Scientist: The target is a Tail Collar domain protein from Pseudomonadota: MDPILGMIALFSFPFQMEGWAPCDGRLLPIMQYQALYSLMGTTYGGDGQSTFGIPKMAAPAQGMSYQIALNGVYPQRA

The starting nanobody, numbered sequentially, is: QVQLVESGGGLVQPGGSLRLSCVASGFTSRNALMNWFRQAPGKEREFVAGVVLSRGSTYYADSVKGRFTVSRDDAKNTVYLQMNSLKPEDTGVYYCKRYDLSTNPSLWGQGTQVTVSS

The two are predicted to dock like this:
């Protein structure tokens, strides 16, 4: 089952899943992640020309991680 | 046969305006992004503005917000970039790029030159 692009989920492990990124506030290149950028813009940082940021979210417990889906089904707006 | 063709570039004085067009042909799906990128001499290609074709929502680089506007004419399969209050740093070759949201292939147009000279 494919995720929804840009969904954020909490996982019970600290390692990064393939196709996801930890919500650690890092910058991503727009050229590579255009679809995600079209949803988020520079809401979480970046220069909006080459880079944009993802949320920074502390995990609620040791050994857990919040991660954002870098790929997936493009969400529909109501 | 799929194709993107940009037009509308030219020479303009600072503070002037131009409207670029990107005509898309041969595509069967509207589940795509249409993005504008630009490349100044000696620099990497950078994002300018874009639109989600299926719903019309637009998004912009911070450097062009309030000055540039993306619009569409779906009957003509055309996306426009209205560029107002042009500055010398806006000089470059402007490319449209279509990114297919279902299959992930992308296609670049040939580009159109915009020159803003003081």
């Amino acid at each position: 089952m494919d995720p929804i692009l840009g969904m954020i989920a909490l996982f019970s492990f600290p390692f990064q899943m393939e196709g996801w990124a930890p919500c650690d506030g890092r910058l991503l290149p727009i050229m590579q992640y255009q679809a995600l950028y079209s949803l988020m813009g520079t809401t979480y940082g970046g220069d909006g020309q080459s880079t944009f940021g993802i949320p920074k979210m502390a995990a609620p417990a040791q050994g857990m991680s919040y991660q954002i889906a870098l790929n997936g089904v493009y969400p529909q707006r109501a | 046969q799929v194709q993107l063709v940009e037009s509308g570039g030219g020479l303009v004085q600072p503070g002037g305006s131009l409207r670029l067009s990107c005509v898309a042909s041969g595509f069967t799906s509207r589940n795509a992004l249409m993005n504008w990128f630009r490349q100044a001499p000696g620099k990497e290609r950078e994002f300018v503005a874009g639109v989600v074709l299926s719903r019309g929502s637009t998004y912009y680089a911070d450097s062009v917000k309030g000055r540039f506007t993306v619009s569409r004419d779906d009957a003509k399969n055309t996306v426009y970039l209205q560029m107002n209050s042009l500055k010398p740093e806006d000089t470059g070759v402007y490319y449209c790029k279509r990114y297919d949201l279902s299959t992930n292939p992308s296609l670049w147009g040939q580009g159109t030159q915009v020159t803003v000279s003081s």

Colleague: Every structure and binding outcome here comes from computation rather than experiment.

Scientist: Could mutating the binder's lysine 97 to valine, in CDR3, weaken the interaction?

Colleague: Unlikely; it is predicted to strengthen it greatly. The starting design has no reliable pose, while this variant settles with Val97 grazing the target's Gln34. So light a contact explains little, though shedding a long, charged side chain may help. Val97 carries forward in the running best.

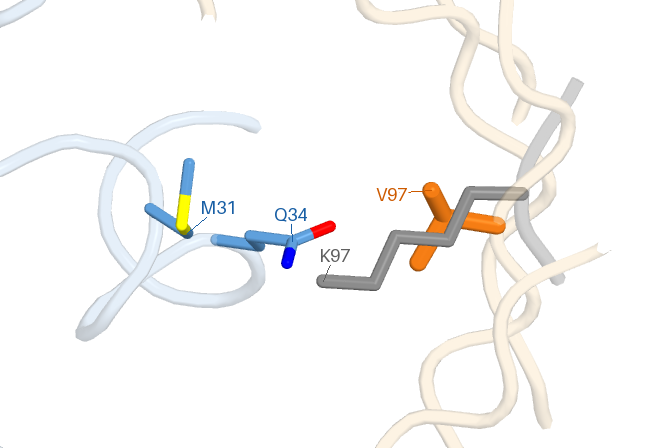
Lysine 97 to valine near Met31 and Gln34, with the old side chain gray, the new one orange and target residues blue. The close-ups each come from a single predicted structure, whose polar contacts are dashed; the text goes by what most predictions agree on, which may be fewer bonds.

Scientist: Would leucine 101 to proline, also in CDR3, be expected to raise or lower binding?

Colleague: Lower it sharply, most likely. Leu101 rests against the target's Ala35 and Tyr74, and with proline no dependable pose emerges. Proline restricts the backbone and has less reach, so it may pull the loop off that patch.

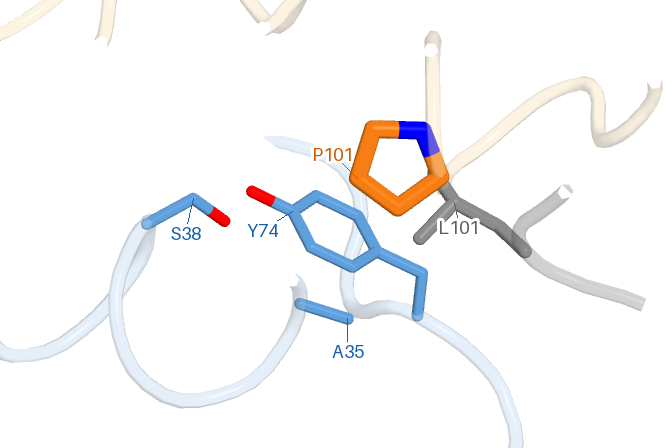
Leucine 101 to proline, with target Ala35, Ser38 and Tyr74.

Scientist: Claim: the leucine 33 to tyrosine variant and the running best bind about equally. True or false?

Colleague: False; the variant is predicted to bind far worse. Leu33, in CDR1, nestles against the target's helical Gln34, Ala35 and Ser38. Tyrosine leaves the pose uncertain, perhaps because its ring cannot fit there.

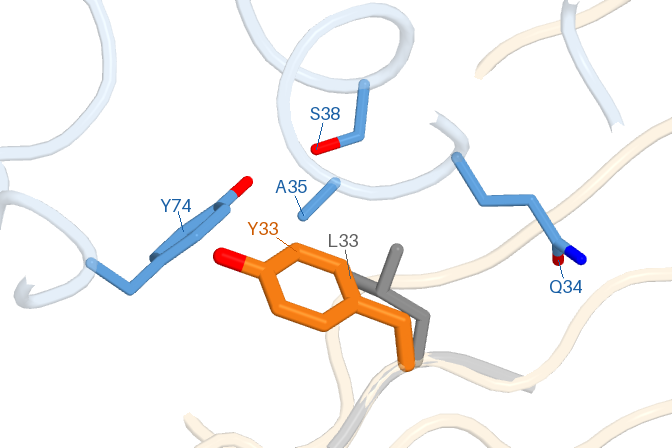
Leucine 33 to tyrosine, overlaid on the earlier pose, with target Gln34, Ala35, Ser38 and Tyr74.

Scientist: Is arginine 55 to threonine, in CDR2, predicted to bind less well than the running best?

Colleague: No, comparable binding is predicted. Arg55 lies against the target's Arg77 and hydrogen-bonds to its backbone, but also brings two positive charges together. Threonine makes no lasting contact, so the lost bond and the relieved repulsion may cancel. Arg55 stays.

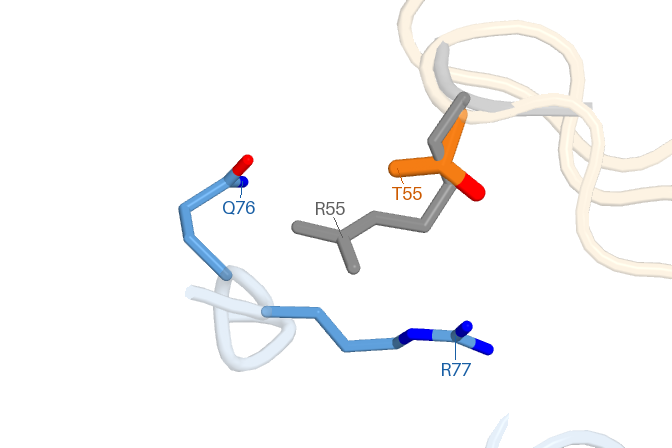
Arginine 55 to threonine, with target Gln76 and Arg77.

Scientist: What is the expected affinity change for leucine 101 to phenylalanine?

Colleague: None to speak of. Phenylalanine covers the same target residues, Ala35 and Tyr74, while the binder's Leu33 loses touch with the target's Ser38. Either hydrophobic side chain seems to serve, and leucine stays.

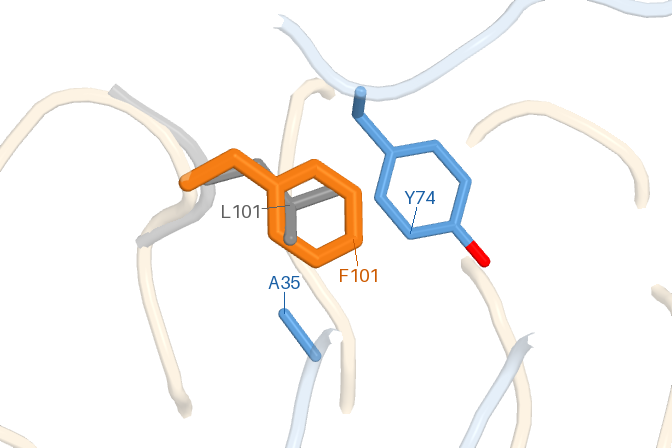
Leucine 101 to phenylalanine, with target Ala35 and Tyr74.

Scientist: What is the net effect of combining arginine 55 to alanine, tyrosine 59 to phenylalanine, tyrosine 99 to lysine and leucine 101 to methionine?

Colleague: A large predicted loss, with no trustworthy pose. Before, Arg55 met the target's Arg77, Tyr59 its Ser38, Tyr99 its Gln34 and Ala35, and Leu101 its Ala35 and Tyr74. A charge beside that helix could be costly, but no single mutation can be blamed.

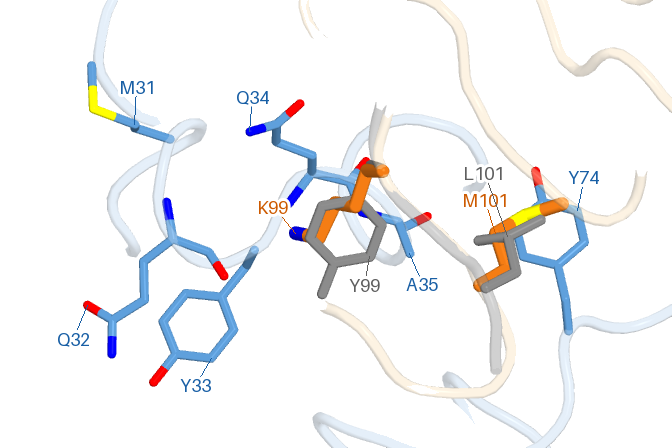
Leucine 101 to methionine and tyrosine 99 to lysine, overlaid on the earlier pose, with target Gln34, Ala35 and Tyr74.

Scientist: Could serine 57 to tyrosine, in CDR2, weaken the interaction?

Colleague: Unlikely; it is expected to strengthen it. Serine has no persistent contact, whereas tyrosine reaches the target's Arg77, lying against it and forming a hydrogen bond. Aromatic rings pair well with arginine. The binder's Arg55 also stops crowding that like charge while keeping its backbone bond. Tyr57 joins the running best.

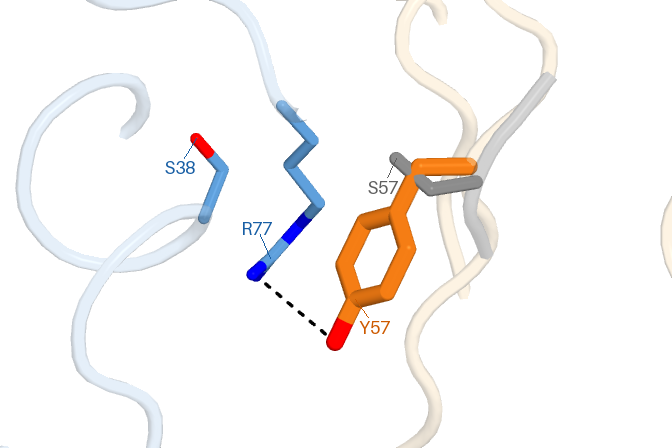
Serine 57 to tyrosine, with target Ser38 and Arg77.

Scientist: Would tyrosine 99 to glutamine, in CDR3, be expected to raise or lower binding?

Colleague: Neither; it would likely leave binding about unchanged. Tyr99 leans on the target's Gln34 and Ala35, while glutamine only brushes Gln34. Hydrogen bonds from Tyr57 to target Arg77 and from Ser106 to target Gln34 also disappear, suggesting that neither they nor this ring are essential. Tyr99 stays.

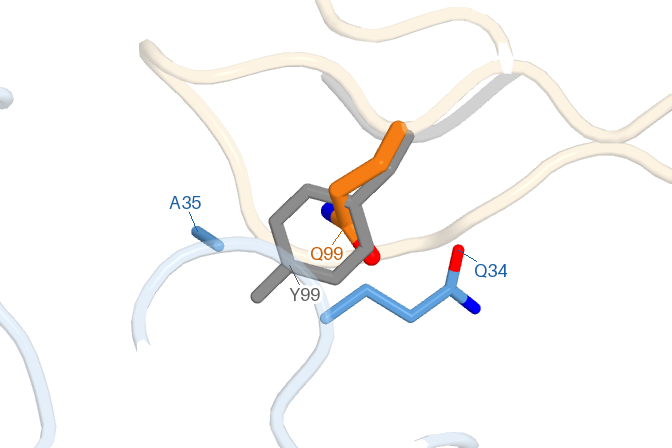
Tyrosine 99 to glutamine, with target Gln34 and Ala35.

Scientist: Claim: a variant with arginine 55 to serine, valine 97 to lysine, tyrosine 99 to phenylalanine and serine 106 to histidine matches the running best. True or false?

Colleague: False; it is predicted to bind worse. Hydrogen bonds to the target's Arg77 vanish at positions 55 and 57, as does the one to its Gln34 at 106. Phe99 keeps only Ala35, while Lys97 presses on Gln34. The binder's Asn31 gains a bond to target Gln76, and Tyr59 reaches target Tyr37, apparently without compensating. Lysine 97 can therefore occur in a posed complex, but its own effect is not isolated.

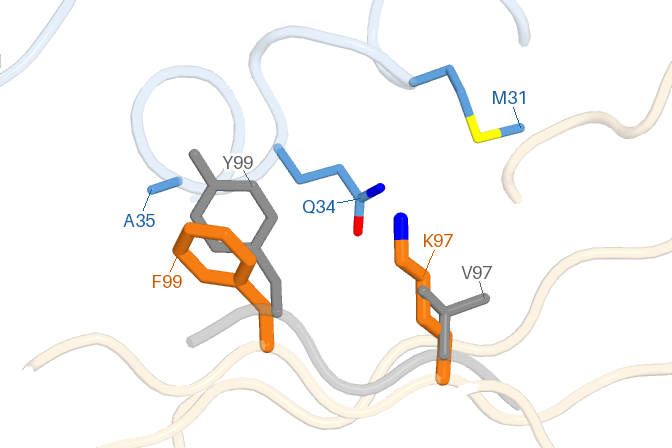
Tyrosine 99 to phenylalanine and valine 97 to lysine, with target Met31, Gln34 and Ala35.

Scientist: Is a variant with leucine 33 to isoleucine, arginine 55 to serine, valine 97 to lysine and tyrosine 99 to phenylalanine expected to bind less well?

Colleague: Yes, the predicted binding is much weaker. Leu33 spans the target's Gln34, Ala35, Ser38 and Tyr74, but isoleucine retains only Ala35. The same hydrogen bonds go as in the previous step, although Lys97 adds one to the target's Met31 backbone. Isoleucine branches closer to the backbone and may fit poorly, but the two variants also differ at 106, so that remains an inference.

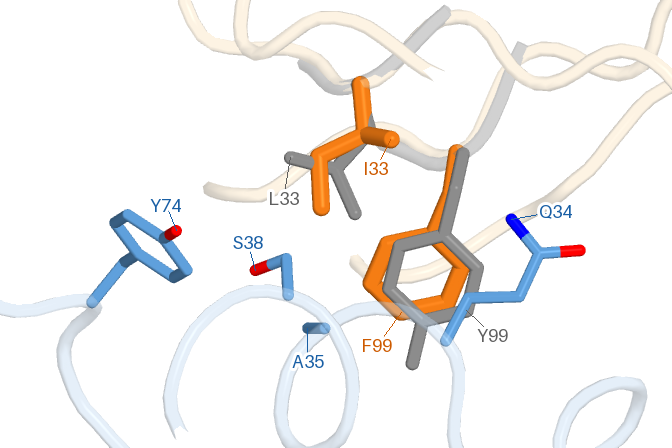
Leucine 33 to isoleucine and tyrosine 99 to phenylalanine, with target Gln34, Ala35, Ser38 and Tyr74.

Scientist: What is the expected affinity change for tyrosine 59 to isoleucine, in CDR2?

Colleague: A large decrease. Tyr59 sits on the target's Ser38, and isoleucine touches both Ser38 and Tyr37, so touching more residues is no guarantee. The hydrogen bonds from the binder's Tyr57 and Ser106 go, but they also went harmlessly with glutamine 99. The contacts leave this drop unexplained.

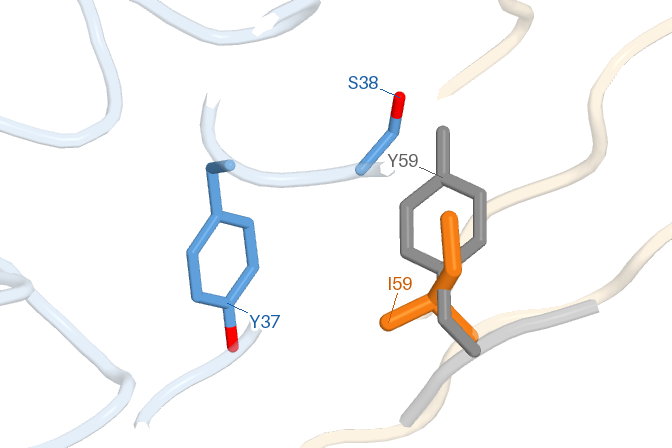
Tyrosine 59 to isoleucine, with target Tyr37 and Ser38.

Scientist: What is the net effect of valine 52 to isoleucine, in CDR2?

Colleague: A net loss in predicted binding. Both side chains rest on the target's Tyr74, so the contacts offer no clear cause. Possibly the space is too snug for an extra carbon.

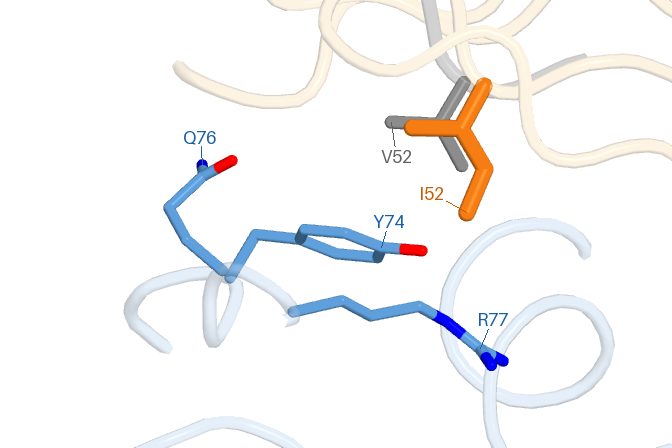
Valine 52 to isoleucine, with target Tyr74, Gln76 and Arg77.

Scientist: Could serine 54 to arginine, tyrosine 99 to histidine, leucine 101 to phenylalanine and serine 106 to asparagine together weaken the interaction?

Colleague: Unlikely; they are predicted to strengthen it. In CDR2, Arg54 lies along the target's Gln76, replacing serine's hydrogen bond. Phe101 covers the target's Ala35 and Tyr74, where leucine in the running best reaches only Tyr74. His99 merely skims Ala35, and Asn106 trades the bond to Gln34 for faint contact with it and Met31. Tyr59 gains target Tyr37, while Leu33 loses target Ser38. Better packing may be the reason, but phenylalanine alone was neutral earlier, so the credit belongs to the set. All four carry forward.

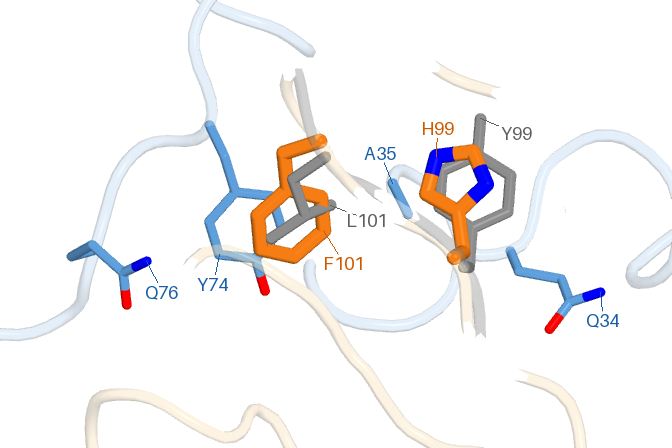
Leucine 101 to phenylalanine and tyrosine 99 to histidine, with target Gln34, Ala35, Tyr74 and Gln76.

Scientist: Would arginine 54 to serine, tyrosine 57 to serine, histidine 99 to tyrosine and phenylalanine 101 to leucine be expected to raise or lower binding?

Colleague: Lower it greatly, most likely. Ser54 hardly reaches the target's Gln76, Ser57 lets go of Arg77, and Leu101 gives up Ala35. Tyr99 regains the target's Gln34 and Ala35, Leu33 its Ser38 and Arg55 its Arg77, apparently to little avail. The result fits the earlier benefit of Tyr57, though these reversions act together.

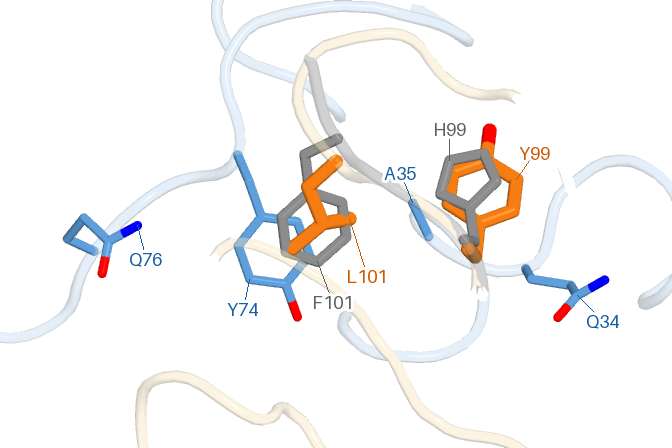
Phenylalanine 101 to leucine and histidine 99 to tyrosine, with target Gln34, Ala35, Tyr74 and Gln76.

Scientist: Claim: the tyrosine 59 to phenylalanine variant and the running best bind about equally. True or false?

Colleague: False; the variant is expected to bind worse. Both rings lie against the target's Tyr37 and Ser38. Only the hydroxyl is missing, so it seems to matter, although no hydrogen bond appears that would explain why.

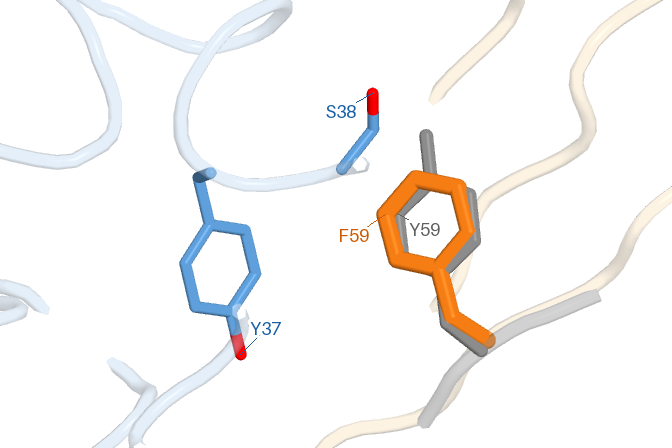
Tyrosine 59 to phenylalanine, with target Tyr37 and Ser38.

Scientist: Is a variant with leucine 33 to lysine, arginine 55 to serine, tyrosine 59 to glutamate and asparagine 106 to arginine predicted to bind less well?

Colleague: Yes, the predicted binding is far weaker, and no convincing pose remains. Leu33 and Tyr59 had covered the target's uncharged Gln34, Ala35, Tyr37 and Ser38, with Arg55 bonding to its Arg77 backbone and Asn106 grazing its Met31 and Gln34. Burying charges against that helix is probably expensive, though the individual costs are unknown.

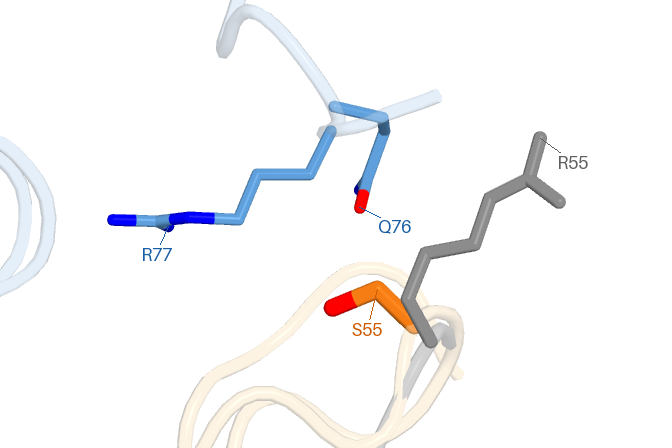
Arginine 55 to serine, overlaid on the earlier pose, with target Gln76 and Arg77.

Scientist: What is the expected affinity change for asparagine 31 to leucine, asparagine 35 to serine, tyrosine 57 to leucine and phenylalanine 101 to isoleucine?

Colleague: A large decrease, again without a reliable pose. In CDR1, Asn31 had brushed the target's Gln76 and Asn35 had hydrogen-bonded to its Gln34. Tyr57 had rested on target Arg77, and Phe101 on target Ala35 and Tyr74. Removing both rings and that bond may simply strip away too much support.

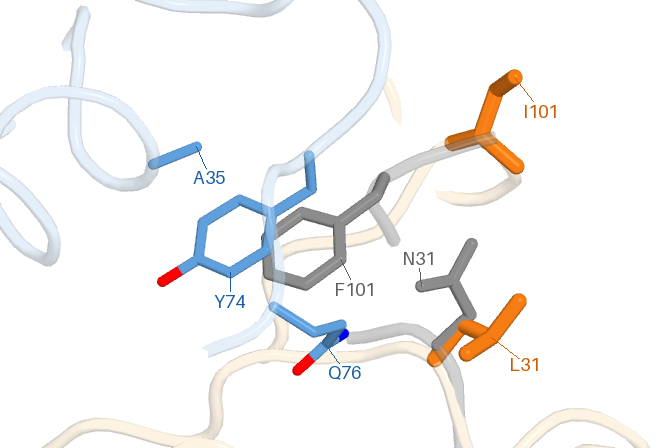
Phenylalanine 101 to isoleucine and asparagine 31 to leucine, overlaid on the earlier pose, with target Ala35, Tyr74 and Gln76.

Scientist: Which design comes out best overall?

Colleague: The one carrying Arg54, Tyr57, Val97, His99, Phe101 and Asn106. It is predicted to bind far better than the start, with moderate confidence in its interface: QVQLVESGGGLVQPGGSLRLSCVASGFTSRNALMNWFRQAPGKEREFVAGVVLRRGYTYYADSVKGRFTVSRDDAKNTVYLQMNSLKPEDTGVYYCVRHDFSTNPNLWGQGTQVTVSS

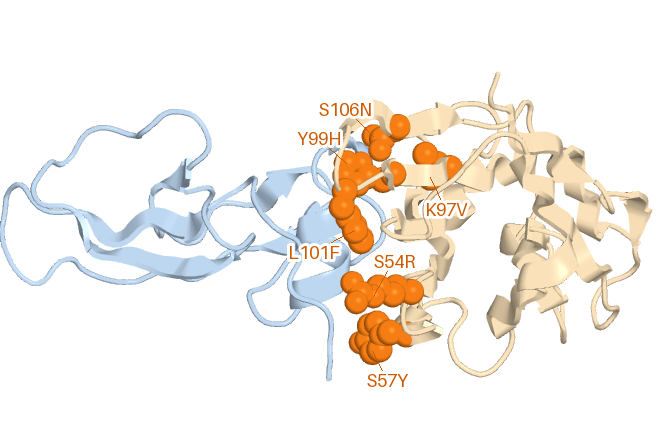
The final complex, with the target pale blue, the binder pale orange and side chains that differ from the start as orange spheres.

Scientist: What does this target want from a binder?

Colleague: The predictions favor close, uncharged packing on its helical face. That means binder Leu33 against Gln34 and Ala35, Asn35 bonding to Gln34, tyrosine at 59 over Tyr37 and Ser38, and phenylalanine or leucine at 101 toward Ala35 and Tyr74. Along the target's end loop, they favor compact Val52 on Tyr74 and Tyr57 on Arg77, with Arg54 on Gln76 supported only in combination. Valine is preferred at 97, while 55 and 99 tolerate some smaller polar residues.

The framework contributes too, though no step tests it. The binder's Phe37, Arg45 and Trp108 meet target Met31, Phe47 covers target Ile30 and Tyr37, and Glu46, Phe47 and Ser63 engage target Gln49.

The predictions argue against proline at 101, tyrosine at 33, isoleucine at 52, and isoleucine or phenylalanine at 59. On the less direct evidence of combined mutations, they also discourage isoleucine at 33 and new charges against the helix.